# Designing a nanobody against a Bacillota nucleotidyltransferase domain

The target is a nucleotidyltransferase domain-containing protein from Bacillota. The site is mostly helical, with exposed hydrophobic side chains among charged ones.

Target sequence: MAETVYTKSELIAVLRDFSREFQIPAVYLFGSYARDEATPESDVDIVIDSRNIHGLLKFERARQYLSSRLGKLIDMISMQAIEDEKDFPYRKSFMLSYLKDRVKIDV

Starting nanobody: EVQLVESGGGVVQPGGSLRLSCAASGSISSKYLMAWYRQAPGKQRELVALIDEDGYTVSADSVKGRFTISRVNAKDTVYLQMNSLRPEDTALYYCYMAQQIGSPIYAYWGQGTLVTVSS

Predicted structure:
């Protein structure tokens, strides 16, 4: 079990490298790291613009790359999936929290 | 919504075999990847094997030659045949699925099935 709690600055640096490696135009951090509430057990939660990730194998390789770099479970959501489901009733609570808490990572 | 149900875990002696199953149910597209991950206590979750939407497989170096992933598309079920098991294979094994429906990509995890390799 990884015992590290990253600072937001440390995460941003790794996420910028990740974005460059996989040609990801936009990354948003959300969840406990975005709220400054992370614990050693916290996942790293991100939304990515996956327009340049072609195929499911490359999507999974991207997630694994980041997981290996951070030693953490990565909950990675396609921005396109968020957009497709944003108005679904079961997504309402998630969307409110995500939009309130998210931190955009510029690349 | 997709649900993943793992089965086939258990206790086995070194050198033994197990076969894990993961059945996917719900709103499943024709284009999906399924994988097995594992997590031992105090370790990060790691890829064991995957099978992508085209049937291409990838396995971790630590399990190559011993574990084989396969899929039955008609049942939306993936299997992991685990041979020549070692104590270091002891872990909680999770089923993972990613699917693409148009542009969006969706990902799902199962609850895990425990594999214990000990004398």
């Amino acid at each position: 079990m990884a015992e590290t709690v990253y600072t937001k600055s440390e995460l941003i640096a790794v996420l910028r490298d990740f974005s460059r490696e996989f040609q990801i135009p936009a990354v948003y951090l959300f969840g406990s790291y975005a709220r400054d509430e992370a614990t050693p057990e916290s996942d790293v939660d991100i939304v990515i613009d996956s327009r340049n990730i072609h195929g499911l194998l490359k999507f999974e390789r991207a997630r694994q790359y980041l997981s290996s770099r951070l030693g953490k479970l990565i909950d990675m959501i396609s921005m396109q999936a968020i957009e497709d489901e944003k108005d679904f009733p079961y997504r309402k609570s998630f969307m409110l929290s995500y939009l309130k808490d998210r931190v955009k990572i510029d690349v | 919504e997709v649900q993943l149900v793992e089965s086939g875990g258990g206790v086995v002696q070194p050198g033994g075999s197990l076969r894990l199953s993961c059945a996917a149910s719900g709103s499943i597209s024709s284009k999906y990847l399924m994988a097995w991950y594992r997590q031992a206590p105090g370790k990060q979750r790691e890829l064991v094997a995957l099978i992508d939407e085209d049937g291409y497989t990838v396995s971790a170096d630590s399990v190559k030659g011993r574990f084989t992933i396969s899929r039955v598309n008609a049942k939306d079920t993936v299997y992991l045949q685990m041979n020549s098991l070692r104590p270091e294979d002891t872990a909680l094994y999770y089923c993972y699925m990613a699917q693409q429906i148009g542009s969006p990509i969706y990902a799902y995890w199962g609850q895990g099935t425990l594999v214990t390799v000990s004398s």

All structures and binding outcomes here are computed predictions, not measurements. Nanobody residues are numbered sequentially along the chain. Each variant is compared with the baseline, the best design so far.

## Tyr106→Trp

In the binder's CDR3, Tyr106 lies against target Ala81 and Glu85 and hydrogen-bonds to Asp84. Is the Trp variant predicted to bind more strongly or more weakly?

More weakly. Trp moves the hydrogen bond to target Glu85 and also reaches Ile77 and Arg91. These added contacts do not explain the decline.

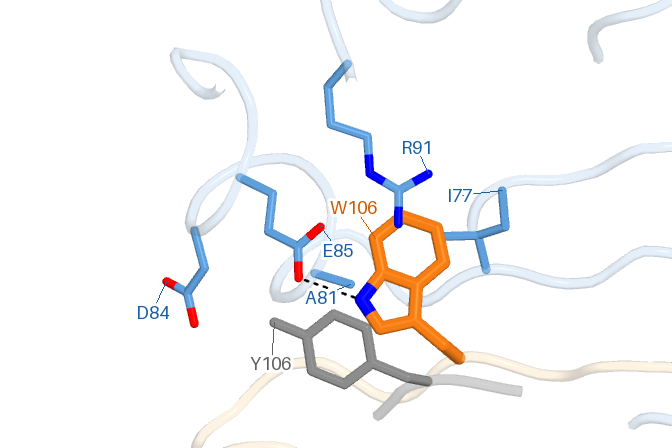
Tyr106→Trp, with the old side chain gray, the new one orange, and target Ile77, Ala81, Asp84, Glu85 and Arg91 blue. The close-ups each come from a single predicted structure, whose polar contacts are dashed; the discussion ignores those that don't recur across predictions.

## Tyr96→Trp

CDR3's Tyr96 rests against target Glu60 and hydrogen-bonds to it. Does Trp change the modelled hold?

Yes, it weakens greatly, and no reliable binding arrangement emerges. The larger ring, which lacks the hydroxyl, may not fit here.

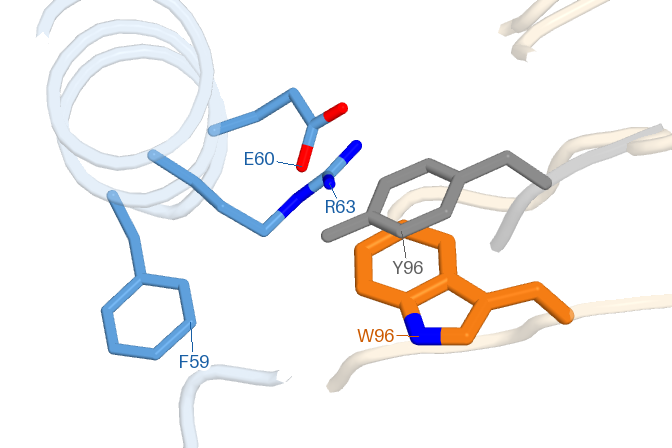
Tyr96→Trp near target Phe59, Glu60 and Arg63.

## Val58→Glu

CDR2's Val58 only grazes target Arg61. Does Glu deserve priority?

Yes, predicted binding rises. Glu forms a salt bridge with that arginine, probably exploiting a charge that valine cannot pair with. Glu58 joins the baseline.

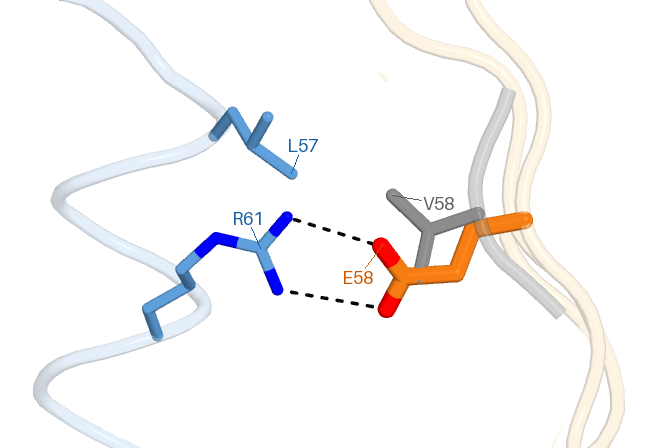
Val58→Glu near target Leu57 and Arg61.

## Lys31→Val

CDR1's Lys31 brushes target Leu56. Is Val an upgrade?

No, it is a predicted downgrade. Val is equally peripheral, but binder Glu53 loses its hydrogen bond to the target's Leu56 backbone, and binder Tyr37 leaves target Gln64. The effect may be indirect.

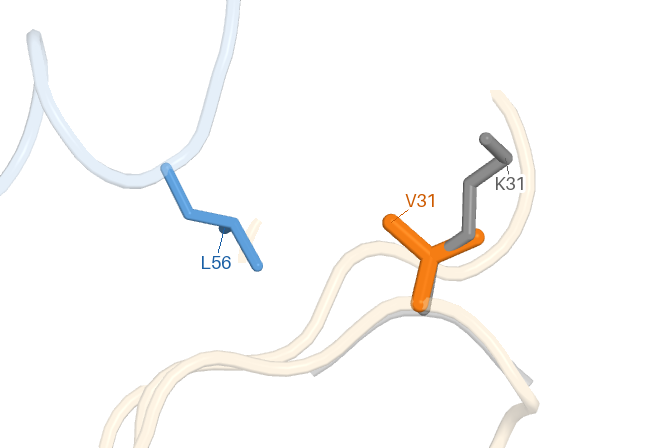
Lys31→Val near target Leu56.

## Tyr56→Leu/Tyr106→His

CDR2's Tyr56 covers target Leu57, while Tyr106 meets target Ala81, Asp84 and Glu85. Does this pair make a better binder?

No, the prediction is poorer. Leu makes no lasting contact, and His keeps only target Glu85, now hydrogen-bonded. Either smaller side chain could be responsible.

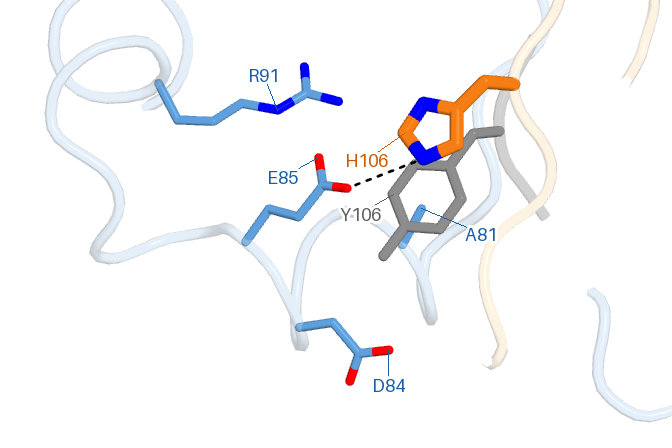
Tyr106→His near target Ala81, Asp84, Glu85 and Arg91.

## Asp52→Met

CDR2's Asp52 lightly touches target Leu57. Is the Met variant stronger or weaker?

Weaker, in the model. Met merely skims target Leu56 and Leu57, while neighboring binder Glu53 loses its grip on Leu56. Extra bulk may disturb the loop.

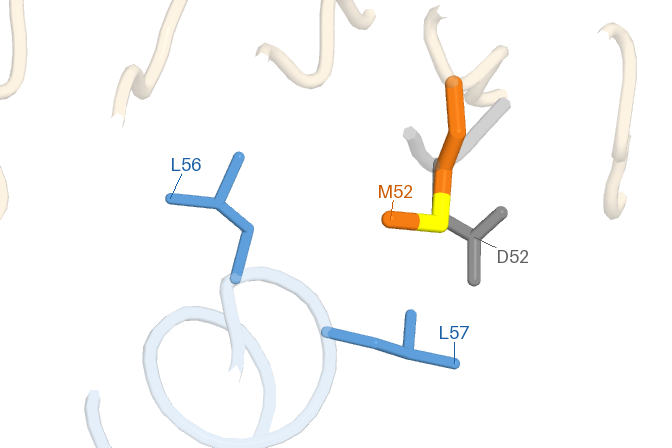
Asp52→Met near target Leu56 and Leu57.

## Met34→Ile/Pro104→Ala

CDR1's Met34 has no stable target contact, while CDR3's Pro104 sits against target Gln80, Ala81 and Asp84. Does swapping both alter the hold?

Yes, the computed hold improves. Ile also stays off the target, Ala keeps only Gln80 and Ala81, and binder Tyr106 loses its bond to target Asp84. Contacts do not explain the gain, and neither mutation can be credited alone. Both enter the baseline.

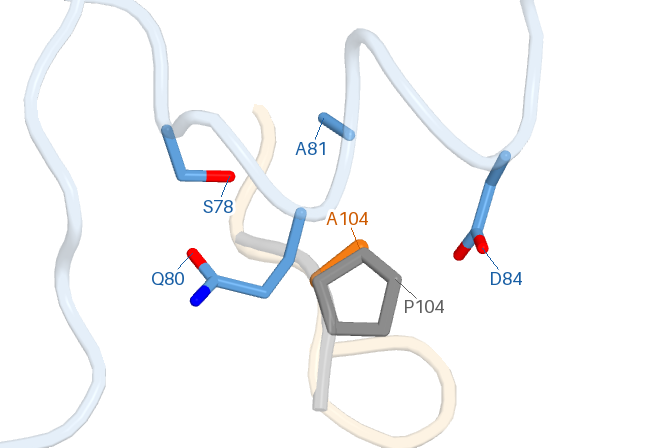
Pro104→Ala near target Ser78, Gln80, Ala81 and Asp84.

## Glu53→Gln

In this baseline, CDR2's Glu53 leans on target Leu56. Should Gln be prioritized?

No, predicted binding falls. Gln is similar in size but uncharged, and makes no steady contact. That observation alone does not establish the cause.

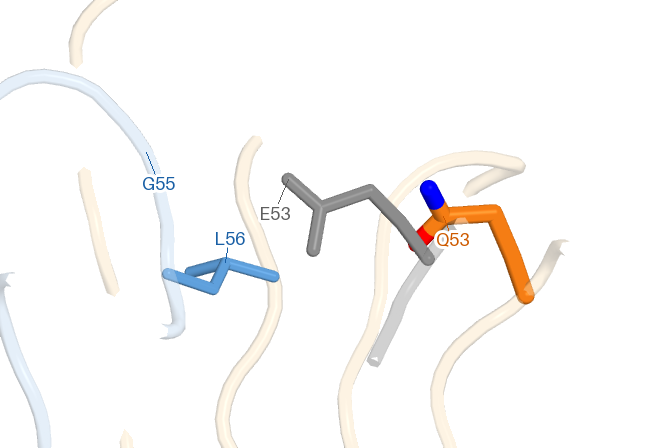
Glu53→Gln near target Gly55 and Leu56.

## Glu53→Met/Ser103→Pro

Glu53 contacts target Leu56, and CDR3's Ser103 grazes target Gln80. Is this pair an upgrade?

No, the model makes it a downgrade. Met finds no lasting contact, and Pro only brushes target Ser50 and Gln80. Binder Tyr106 regains its bond to target Asp84, but the mutations' separate effects are unknown.

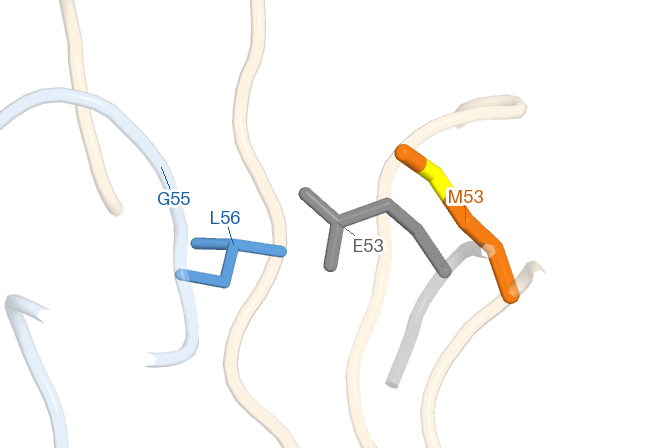
Glu53→Met near target Gly55 and Leu56.

## Ala98→Leu

CDR3's Ala98 scarcely reaches target Leu56. Does Leu make a better binder?

Yes, it is predicted to. Leu nestles against target Leu56, Phe59 and Glu60, probably filling a largely hydrophobic space that alanine leaves open. Binder Tyr96 also gains a hydrogen bond to target Arg63. Leu98 is carried forward.

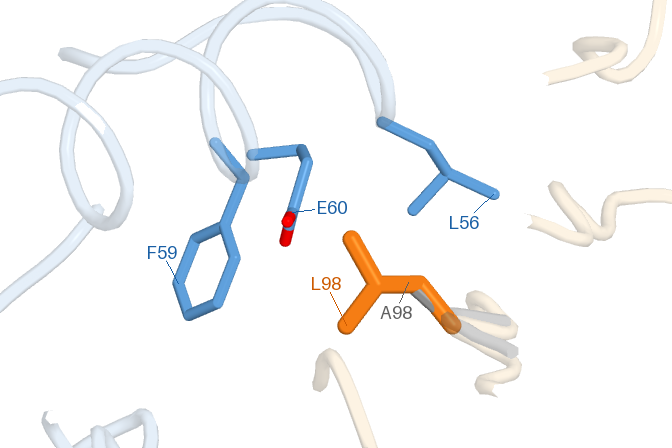
Ala98→Leu near target Leu56, Phe59 and Glu60.

## Ile105→Thr/Tyr106→Arg

CDR3's Ile105 touches target Leu56 and Phe59, and its backbone hydrogen-bonds to Ser78. Tyr106 rests on target Ala81 and Glu85. Is the double variant stronger or weaker?

Stronger, by prediction. Thr gives up target Leu56, keeps Phe59 and adds a backbone-to-backbone bond with Ser78. Arg lies against target Ile77 and forms a salt bridge with Glu85, despite nearing the positive Arg91. Binder Glu1 also pairs with that arginine. Better polar pairing plausibly helps, though the credit cannot be divided. Both mutations stay.

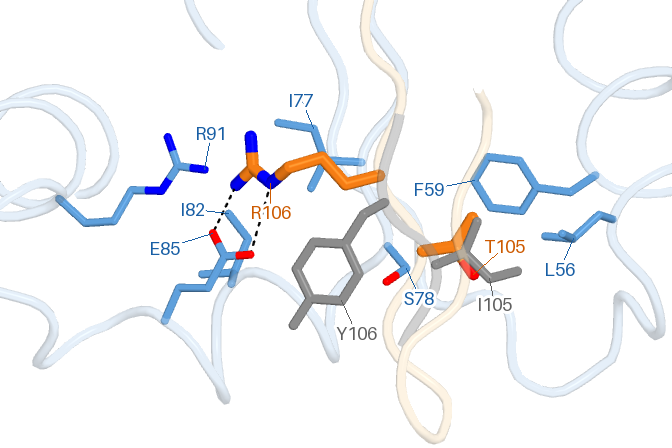
Ile105→Thr/Tyr106→Arg near target Leu56, Phe59, Ile77, Ser78, Ile82, Glu85 and Arg91.

## Glu53→Trp/Tyr96→Asn

Glu53 now touches target Leu56 and hydrogen-bonds to its backbone. Tyr96 packs against and bonds to target Glu60 and Arg63. Does replacing both change the hold?

Yes, the modelled hold drops sharply. Trp hardly reaches target Leu56, and Asn retains only the Arg63 bond. Both losses may contribute.

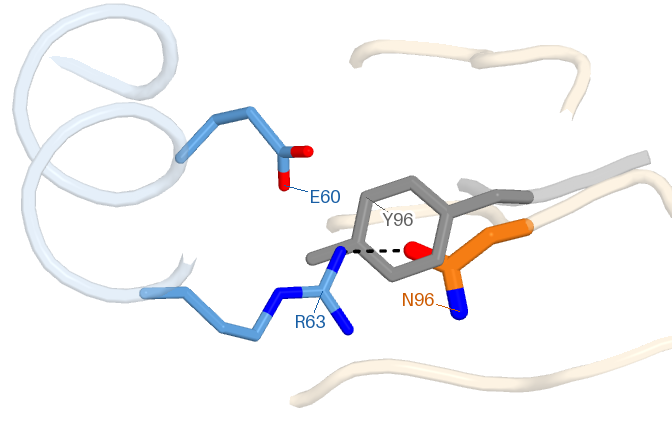
Tyr96→Asn near target Glu60 and Arg63.

## Glu53→Val

Glu53 has the same packing and hydrogen bond at target Leu56. Is Val worth prioritizing?

Not particularly, since predicted binding is about unchanged. Val makes no steady contact, so those interactions appear dispensable, and lost contact alone cannot explain the Gln result.

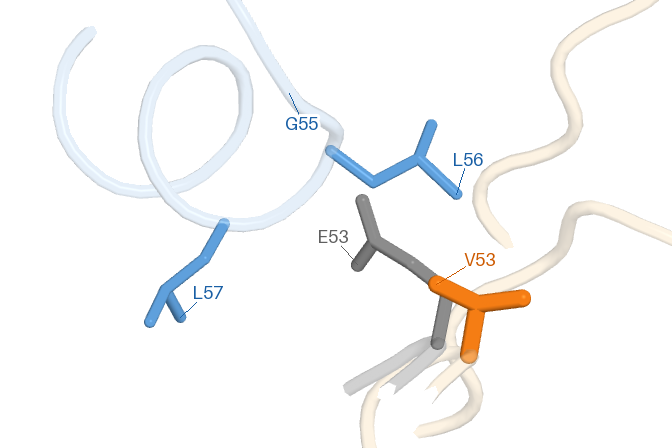
Glu53→Val near target Gly55, Leu56 and Leu57.

## Tyr96→Asn

Tyr96 spans target Glu60 and Arg63. Is Asn by itself an upgrade?

No, it is a computed downgrade. Only the Arg63 bond survives, and binder Tyr37 loses hydrogen bonds to target Arg63 and Gln64. With both Asn and Trp faring worse, tyrosine's size and hydroxyl seem well matched here. The steeper fall of Glu53→Trp/Tyr96→Asn suggests that Trp53 adds its own cost.

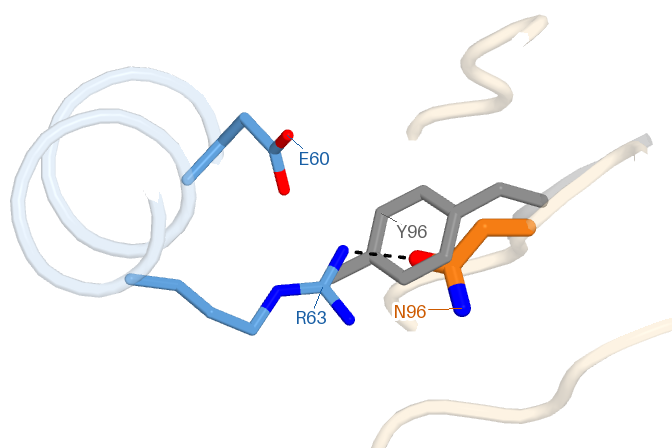
Tyr96→Asn alone, near target Glu60 and Arg63.

## Asp52→Tyr

Asp52 makes only glancing contact with target Leu57. Does Tyr give a better binder?

No, a far poorer one is predicted. Tyr presses on target Leu57 and bonds to its backbone, but binder Leu33 and Leu50 lose that leucine, and binder Glu53 loses its hydrogen bond. As with Met, added bulk seems to displace neighbors.

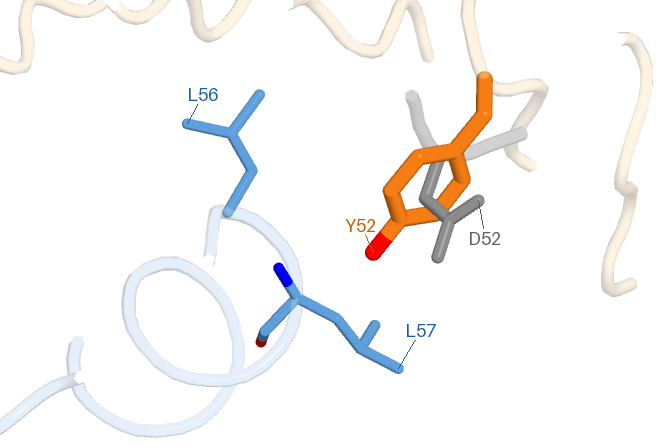
Asp52→Tyr near target Leu56 and Leu57.

## Tyr32→Ala/Arg106→Val

CDR1's Tyr32 skims target Leu56, while Arg106 touches target Ile77 and pairs with Glu85. Is this variant stronger or weaker?

Predicted binding is weaker. Ala remains peripheral, and Val just brushes target Ala81. The missing salt bridge and packing are plausible causes, although Ala32 could contribute.

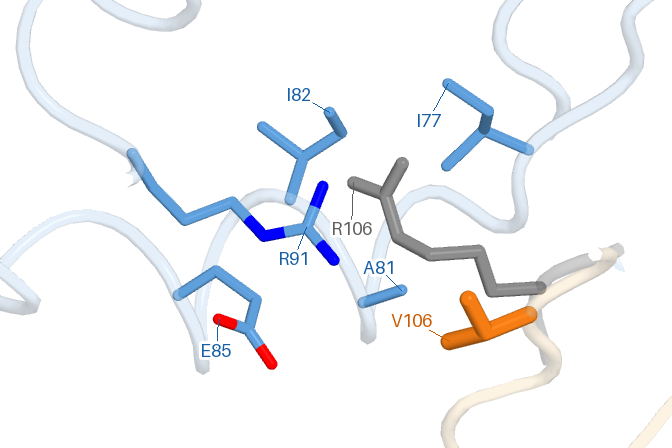
Arg106→Val near target Ile77, Ala81, Ile82, Glu85 and Arg91.

## Glu53→Phe/Ala104→Gln

Glu53 holds target Leu56, and Ala104 sits against target Gln80 and Ala81. Do these swaps affect the hold?

Yes, it loosens greatly in the model. Phe makes no stable contact, and Gln keeps only target Ala81. Binder Thr105 loses its bonds to target Ser78, and binder Glu1 its salt bridge. Gln may shift CDR3, but Phe's share is unknown.

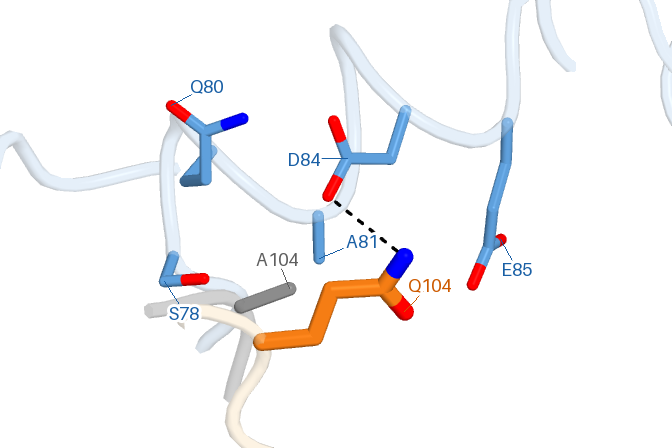
Ala104→Gln near target Ser78, Gln80, Ala81, Asp84 and Glu85.

## The resulting nanobody

The best design carries Met34→Ile/Val58→Glu/Ala98→Leu/Pro104→Ala/Ile105→Thr/Tyr106→Arg. It is predicted to bind far better than the start, with a confidently modelled interface.

Final sequence: EVQLVESGGGVVQPGGSLRLSCAASGSISSKYLIAWYRQAPGKQRELVALIDEDGYTESADSVKGRFTISRVNAKDTVYLQMNSLRPEDTALYYCYMLQQIGSATRAYWGQGTLVTVSS

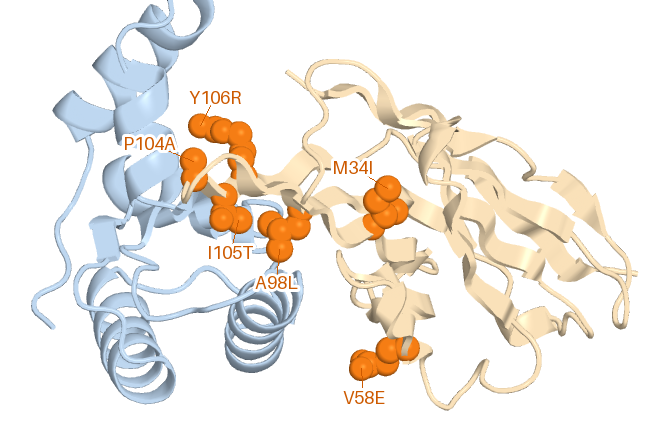
The final complex, with the target pale blue, the binder pale orange and the changed side chains as orange spheres.

## What this target wants

The predictions favor hydrophobic cover for target Leu56, Leu57 and Phe59, supplied by binder Leu98 along with Leu33, Leu50 and Tyr56. Beside that patch, they favor tyrosine at binder position 96, which joins framework Tyr37 in hydrogen-bonding to target Glu60 and Arg63.

They also favor complementary charges, with binder Glu58 facing target Arg61 and binder Arg106 facing target Glu85. Small Ala104 and Thr105 accompany backbone bonding to target Ser78, though these two and Arg106 are supported only in combinations.

The modelled results argue against bulk at binder position 52, replacing Tyr96, Val at 31 and Trp at 106. Position 53 accepts Glu or Val, while variants with Gln, Met or aromatics there fare worse. Extra contacts alone do not ensure better predicted binding, especially when they displace existing ones.